# Side-chain choices in a minibinder against phosphoenolpyruvate–glycerone phosphotransferase

The target was a bacterial phosphoenolpyruvate–glycerone phosphotransferase, or possibly one domain of it. The site was a mostly helical surface with adjoining loops, mixing acidic and nonpolar side chains.

Target sequence: MLLSKPEIIQMFTKIAQLWNENKDYLSEIDSRFGDGDHGVTIGKIAGLMEKSMNAWEDDDMETFIEDLGDNTMEIGGGSAGPLYGTMIGGLSGPLEGSKPIDAKTLKEMFTECQSAMEDITTAGIGDKTMMDALIPAVEAAQKAEDDIMSILEAAKEAAVRGAKESEQYISKYGRARSYKEQTIGTPDAGAVSTSLFFTGLCDGLK

Starting minibinder, 70 residues: MTRESKAIVRRSAKVVHRIRNDPSLGPRQRREFIAELARLVARLGALLTPDDPDANRLHAKHAGELREFQ

This is the structural model for those sequences.
Amino acid sequence: MLLSKPEIIQMFTKIAQLWNENKDYLSEIDSRFGDGDHGVTIGKIAGLMEKSMNAWEDDDMETFIEDLGDNTMEIGGGSAGPLYGTMIGGLSGPLEGSKPIDAKTLKEMFTECQSAMEDITTAGIGDKTMMDALIPAVEAAQKAEDDIMSILEAAKEAAVRGAKESEQYISKYGRARSYKEQTIGTPDAGAVSTSLFFTGLCDGLK
Amino acid sequence: MTRESKAIVRRSAKVVHRIRNDPSLGPRQRREFIAELARLVARLGALLTPDDPDANRLHAKHAGELREFQ
Repeated sequence: MLLSKPEIIQMFTKIAQLWNENKDYLSEIDSRFGDGDHGVTIGKIAGLMEKSMNAWEDDDMETFIEDLGDNTMEIGGGSAGPLYGTMIGGLSGPLEGSKPIDAKTLKEMFTECQSAMEDITTAGIGDKTMMDALIPAVEAAQKAEDDIMSILEAAKEAAVRGAKESEQYISKYGRARSYKEQTIGTPDAGAVSTSLFFTGLCDGLK
Repeated sequence: MTRESKAIVRRSAKVVHRIRNDPSLGPRQRREFIAELARLVARLGALLTPDDPDANRLHAKHAGELREFQ
């Protein structure tokens, strides 16, 4: 299996669907120790993703994903725009225009995604941020067989587990930081939304 | 937007994020990021043309953020 424009549309459509279906939940868990607007911002990113796909006339996946990342960085409402814009834009790093994406390129897309995030955040696993889902997803993808679905399934499972495990972490970033141990028991909203991103990449092809 | 303007805007957004959200920044590091943002805003300003409304809007946005951090 290779990924081309039709597959990217299926995958990103699924991400937008999952984000829209879960935006109230994301705002609910964000409101416990934050501003309660993560779901609103995620909904805006999902809407931008859908609008961008509808306007996409050529087959150039590199430019499409790069521009989606840049435009996502413009979305206001806290830190999610810059963070998701950086993550999404990072996926374009190893792409070559309309060239179909093979398993090795997909693994490179995920490592470039994590590398791009290291330019904007110092957070690691355990700091109760979106990195709690992203880092395990990238690590699991690297260990998977060189098969598109094997990579996506490994990344999805690890992202979902990472988001679940964020329940036990103490927030090191943002407004939630002042609540210290009180944040234990609630998953990080950014980690949950990132797990939905990887879930959408995988399930959009099923 | 031009490729150069996109790169400047991308870096500006990352710098603004670091200033607002990085708990480890000391006063010297914060001043260094603000100075970098000032240079980025100036570079983007020098590239503006009337026919690039996105670049003009984003220049105004990041210039406003620079003033906020002052």

Every structure and binding effect described here was computed, not measured. Each round made one substitution in the reference, meaning the best design up to that point.

## The middle of helix 1 and the helix 3 flank

Round 1 tried His17Trp in binder helix 1, where the histidine lay against target Ser79, Pro82, Leu83 and Ile120. In the predictions it appeared neutral, and His17 stayed. Tryptophan kept those partners, reached target Thr121 and hydrogen-bonded to the Ser79 backbone, while binder His62 gained a hydrogen bond to target Glu74. The contacts did not explain why these additions brought no benefit.

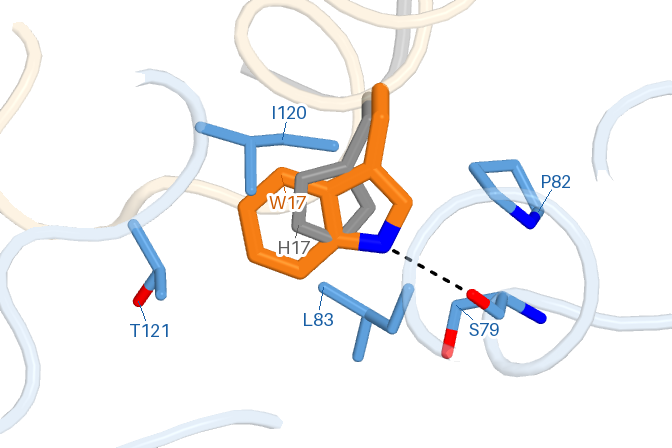
His17Trp beside target Ser79, Pro82, Leu83, Ile120 and Thr121, with the old side chain gray, the new one orange and target residues blue. Throughout, dashed lines are the polar contacts of just the one model drawn; the text follows the consensus of the predictions, so the two can differ.

Round 2 made Leu58Glu in helix 3, replacing a leucine that rested on target Glu74. Predicted binding was far down against the reference, so leucine remained. The variant could not be placed reliably on the target, leaving its contacts unknown, but repulsion between two carboxylates was a plausible cause.

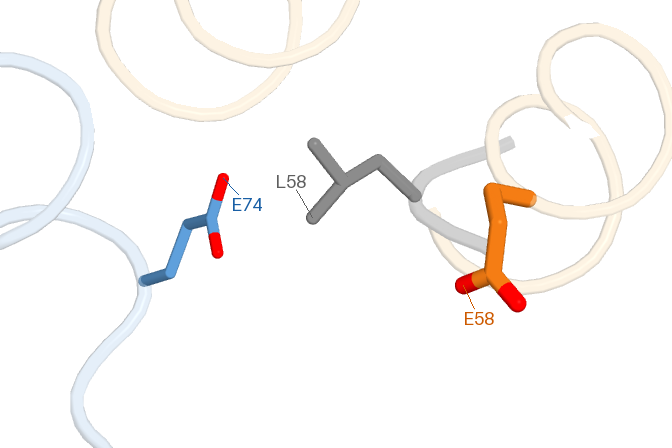
Leu58Glu, overlaid on the earlier design's pose, beside target Glu74.

Round 3 tested Lys14Ile in helix 1, where lysine lay across target Met73, Thr86 and Ile120. The substitution was expected to strengthen the complex and was carried forward. Isoleucine contacted target Met73, Asp119 and Ile120. The lysine had formed no salt bridge, so a branched hydrocarbon probably covered this largely nonpolar patch without the cost of pulling water away from a charge.

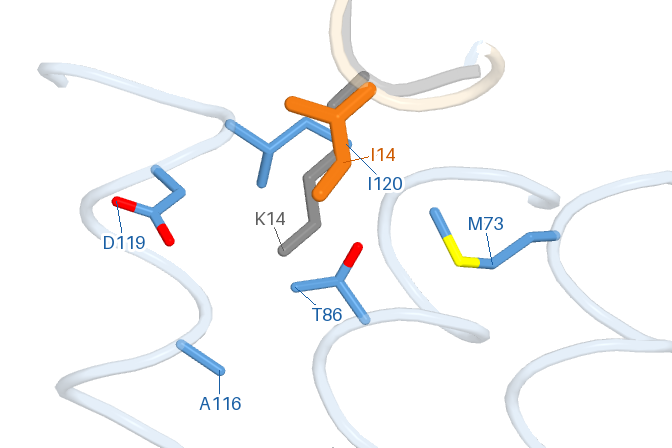
Lys14Ile among target Met73, Thr86, Ala116, Asp119 and Ile120.

Round 4 introduced Asn21Tyr farther along helix 1, where asparagine only grazed target Ser79 and Tyr173. The computed outcome was a much more stable complex, and this variant became the reference. Tyrosine settled onto target Gly78 and Ser79. Such small residues leave backbone exposed, which likely gave the broad ring a surface to lie on.

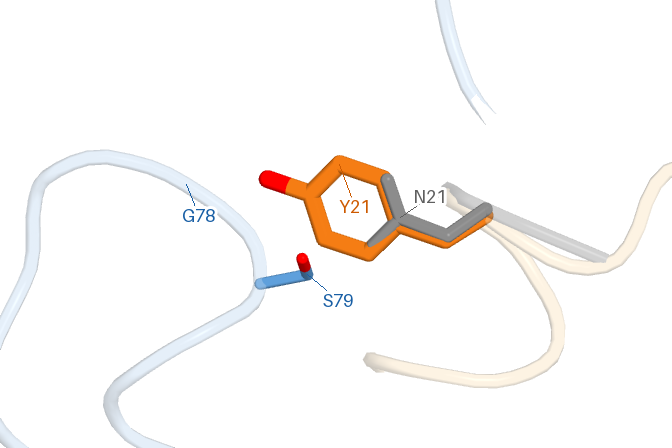
Asn21Tyr beside target Gly78 and Ser79.

## The early turns of helix 1

Round 5 made Lys6Asn, at a lysine that formed a salt bridge with target Asp67. The prediction placed it far below the reference, and it was dropped. Asparagine held no lasting contact, presumably being too short and lacking the complementary charge. Binder Ile14 touched target Asp119, a contact that came and went between models.

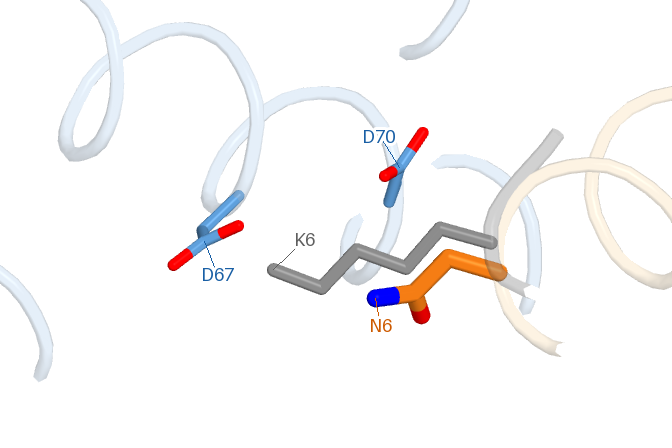
Lys6Asn near target Asp67 and Asp70.

Round 6 tried Arg11Gly, removing a side chain that merely brushed target Asp119. This appeared to compromise modelled binding, so Arg11 stayed. Glycine made no persistent contact, although binder Ile14 again met Asp119. The cost may have come from glycine's flexibility loosening the helix, or from losing a positive charge near an acidic surface.

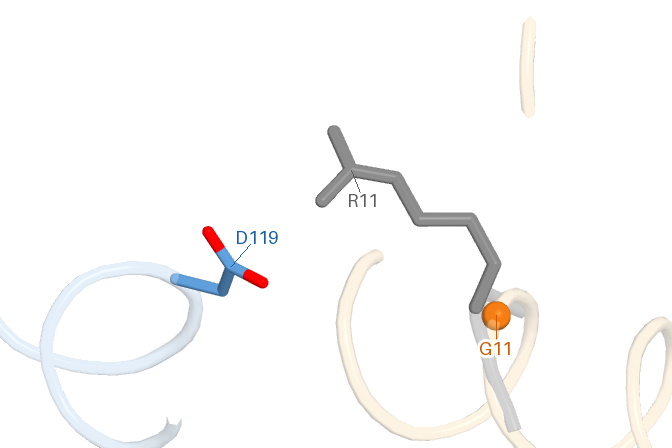
Arg11Gly near target Asp119.

Round 7 returned to the lysine paired with target Asp67, this time with Lys6Gln. Predicted binding fell far below that of the reference, which kept its lysine. Glutamine, though longer than asparagine, only skimmed target Asp67 and Asp70. Together, the two amides suggested that polarity could not stand in for lysine's charge and reach.

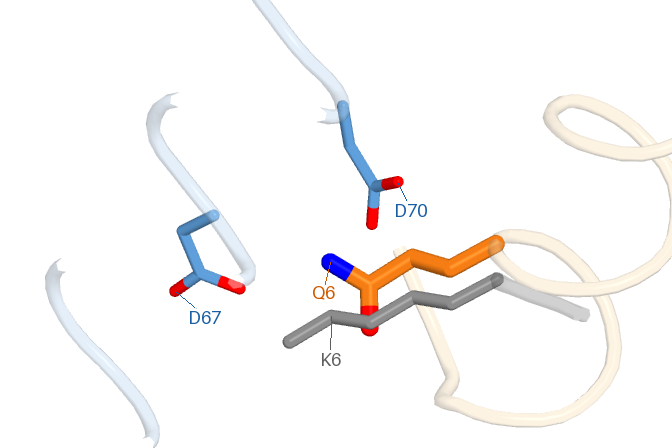
Lys6Gln near target Asp67 and Asp70.

## The later turns of helix 1 and the following loop

Round 8 tested Tyr21His, changing the ring that covered target Gly78 and Ser79. It was expected to weaken the complex greatly and was not kept. Histidine made only glancing contact with the same residues. Like the original asparagine, it was probably too small and polar to cover this surface.

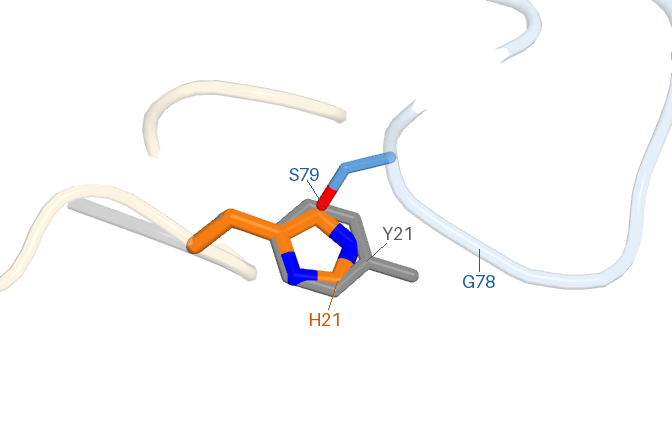
Tyr21His beside target Gly78 and Ser79.

Round 9 made Ile14Ala, where the reference's isoleucine leaned on target Ile120. The modelled outcome was a strongly destabilized complex, and isoleucine was retained. Alanine still touched Ile120, so the contacts alone did not explain the loss. A lone methyl group likely buried much less surface, implying that the position needed bulk as well as nonpolar character.

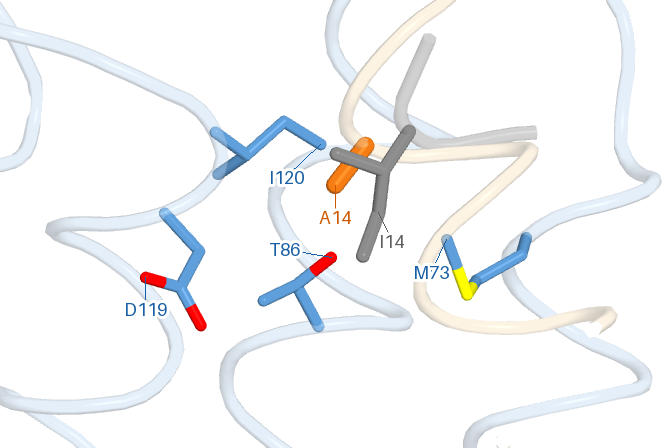
Ile14Ala among target Met73, Thr86, Asp119 and Ile120.

Round 10 tried His17Leu, at the histidine nestled among target Ser79, Pro82, Leu83 and Ile120. The calculation put it far below the reference, so histidine stayed. Leucine kept the other partners but lost Ile120, as did binder Arg18, while binder His62 gained a hydrogen bond to target Glu74. Since tryptophan had been tolerated, a flat ring seemed to fit here better than a branched aliphatic chain.

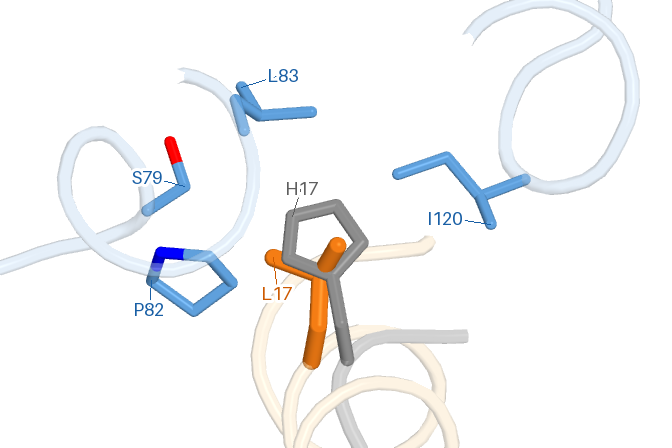
His17Leu beside target Ser79, Pro82, Leu83 and Ile120.

Round 11 made Ser24Ala in the loop after helix 1, where serine lightly touched target Thr122. It appeared neutral for predicted binding and was not adopted. Alanine had no regular partner, suggesting that the hydroxyl had contributed little.

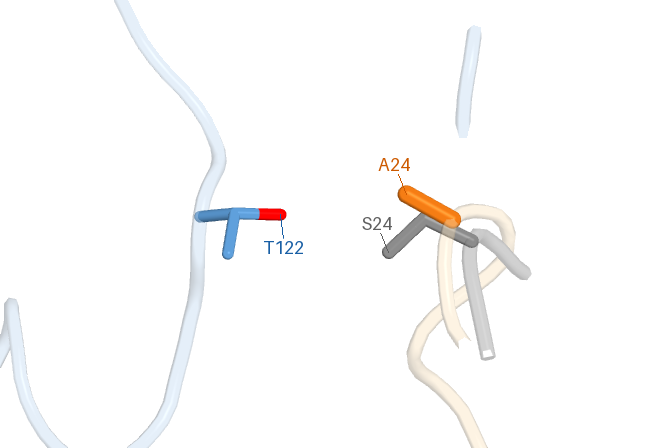
Ser24Ala near target Thr122.

## Around target Met73 and out in the binder loops

Round 12 tested Arg10Lys in helix 1. The arginine formed salt bridges with target Glu66 and Asp70 and lay against Met73. Computed binding was down against the reference, and arginine remained. Lysine only brushed Asp70 and Met73. Charge alone was apparently insufficient, perhaps because spanning both acids took arginine's longer side chain and forked guanidinium group.

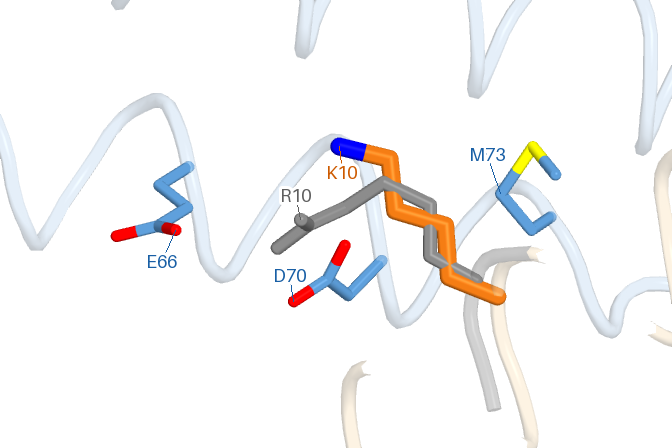
Arg10Lys beside target Glu66, Asp70 and Met73.

Round 13 introduced Ala13Phe in helix 1, where alanine sat against target Met73. The substitution was expected to strengthen the complex greatly, and it entered the reference. Phenylalanine kept Met73 and extended to target Glu74. Aromatic rings pair well with methionine, and this one probably also covered the hydrocarbon part of the glutamate.

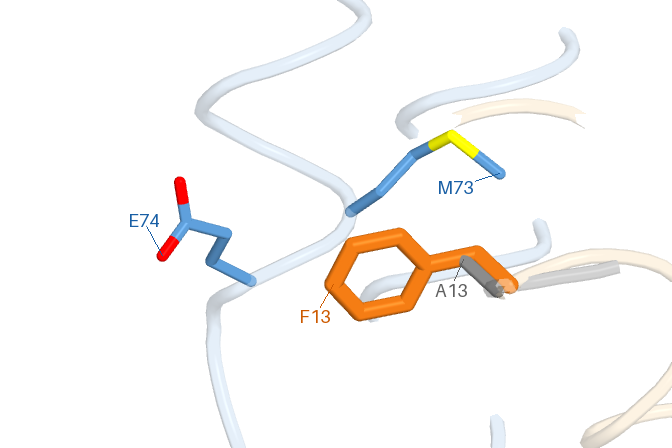
Ala13Phe beside target Met73 and Glu74.

Round 14 made Thr49Val, at a binder loop residue with no sustained target contact. The predicted outcome was a complex of about the same stability, and threonine stayed. Valine did not engage the target either, consistent with a swap of similar shapes away from the interface.

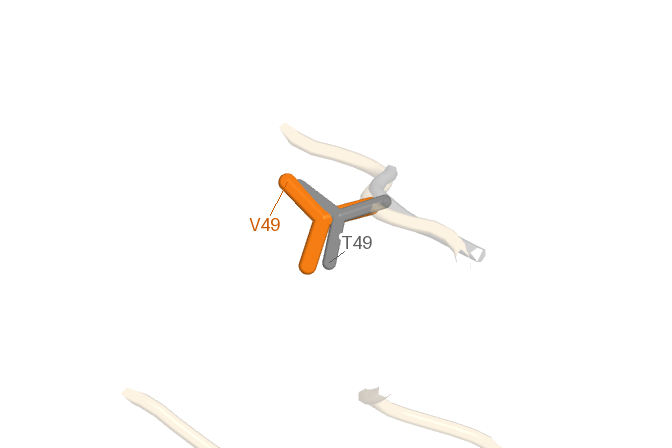
Thr49Val, with no target residue close enough to be drawn.

Round 15 tried Ser24Gly, revisiting the loop serine that grazed target Thr122. The prediction placed it about level with the reference, which was retained. Glycine made no lasting contact, and the intermittent contact between binder Ile14 and target Asp119 reappeared. As with alanine, the serine side chain seemed dispensable.

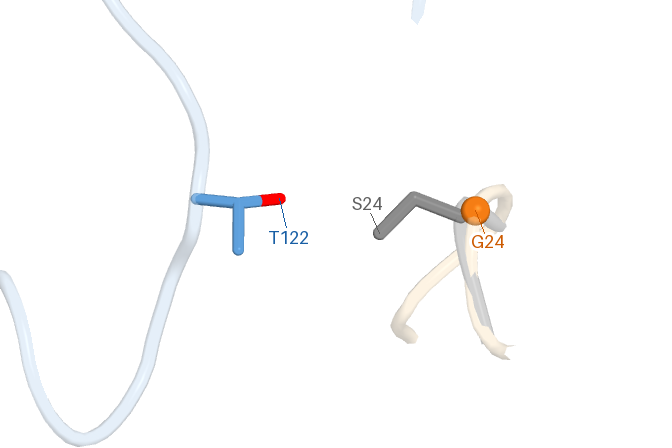
Ser24Gly near target Thr122.

Round 16 tested Arg10Met, at the arginine that lay along target Glu66 and formed salt bridges with it and Asp70. This appeared to compromise predicted binding and was set aside. Methionine rested on target Asp70 and Met73, and binder Lys6 picked up contact with Asp70. That packing presumably could not repay the lost salt bridges.

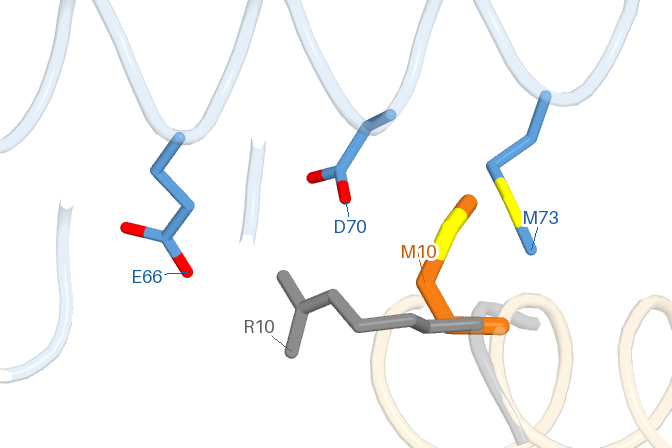
Arg10Met beside target Glu66, Asp70 and Met73.

## The interface as a whole

The best design was the reference from round 13, carrying Ala13Phe, Lys14Ile and Asn21Tyr. It was predicted to bind far better than the start, and its interface was modelled with confidence.

Final sequence: MTRESKAIVRRSFIVVHRIRYDPSLGPRQRREFIAELARLVARLGALLTPDDPDANRLHAKHAGELREFQ

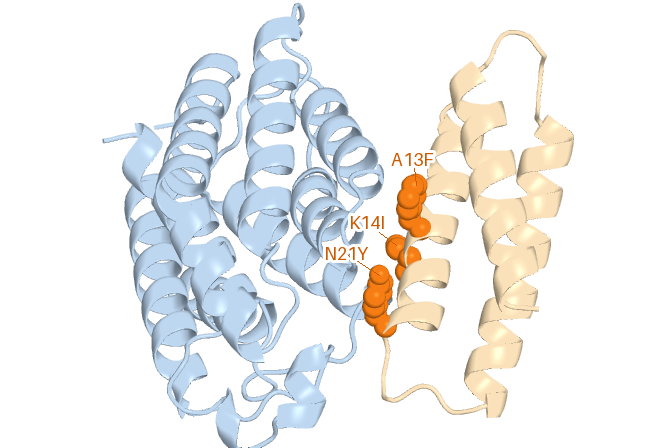
The final complex, with the target pale blue, the binder pale orange and the side chains from Ala13Phe, Lys14Ile and Asn21Tyr as orange spheres.

The predictions favored a binder whose first helix offered long, positive side chains in its early turns: Lys6 for target Asp67, and arginine specifically at position 10 for target Glu66 and Asp70. Farther along they favored bulk, with Phe13 on target Met73 and Glu74, nonpolar Ile14 on target Ile120, histidine or tryptophan at position 17 against target Pro82 and Leu83, and Tyr21 over target Gly78 and Ser79. From helix 3, they preferred leucine to glutamate at position 58, facing target Glu74.

The final model also showed salt bridges from binder Arg3 to target Glu66 and from binder Arg57 to target Glu74. Binder Arg18 met target Ile120 and the Asp119 backbone, and binder Pro23 lay on target Tyr173. None of these binder positions was varied, so their importance remained untested.

The predictions argued against putting an acid opposite target Glu74, neutralizing binder positions 6 or 10, shrinking 14 or 21, exchanging the ring at 17 for leucine, or placing glycine at 11 within the helix. Binder loop positions 24 and 49 tolerated the small changes tried but offered no predicted gain.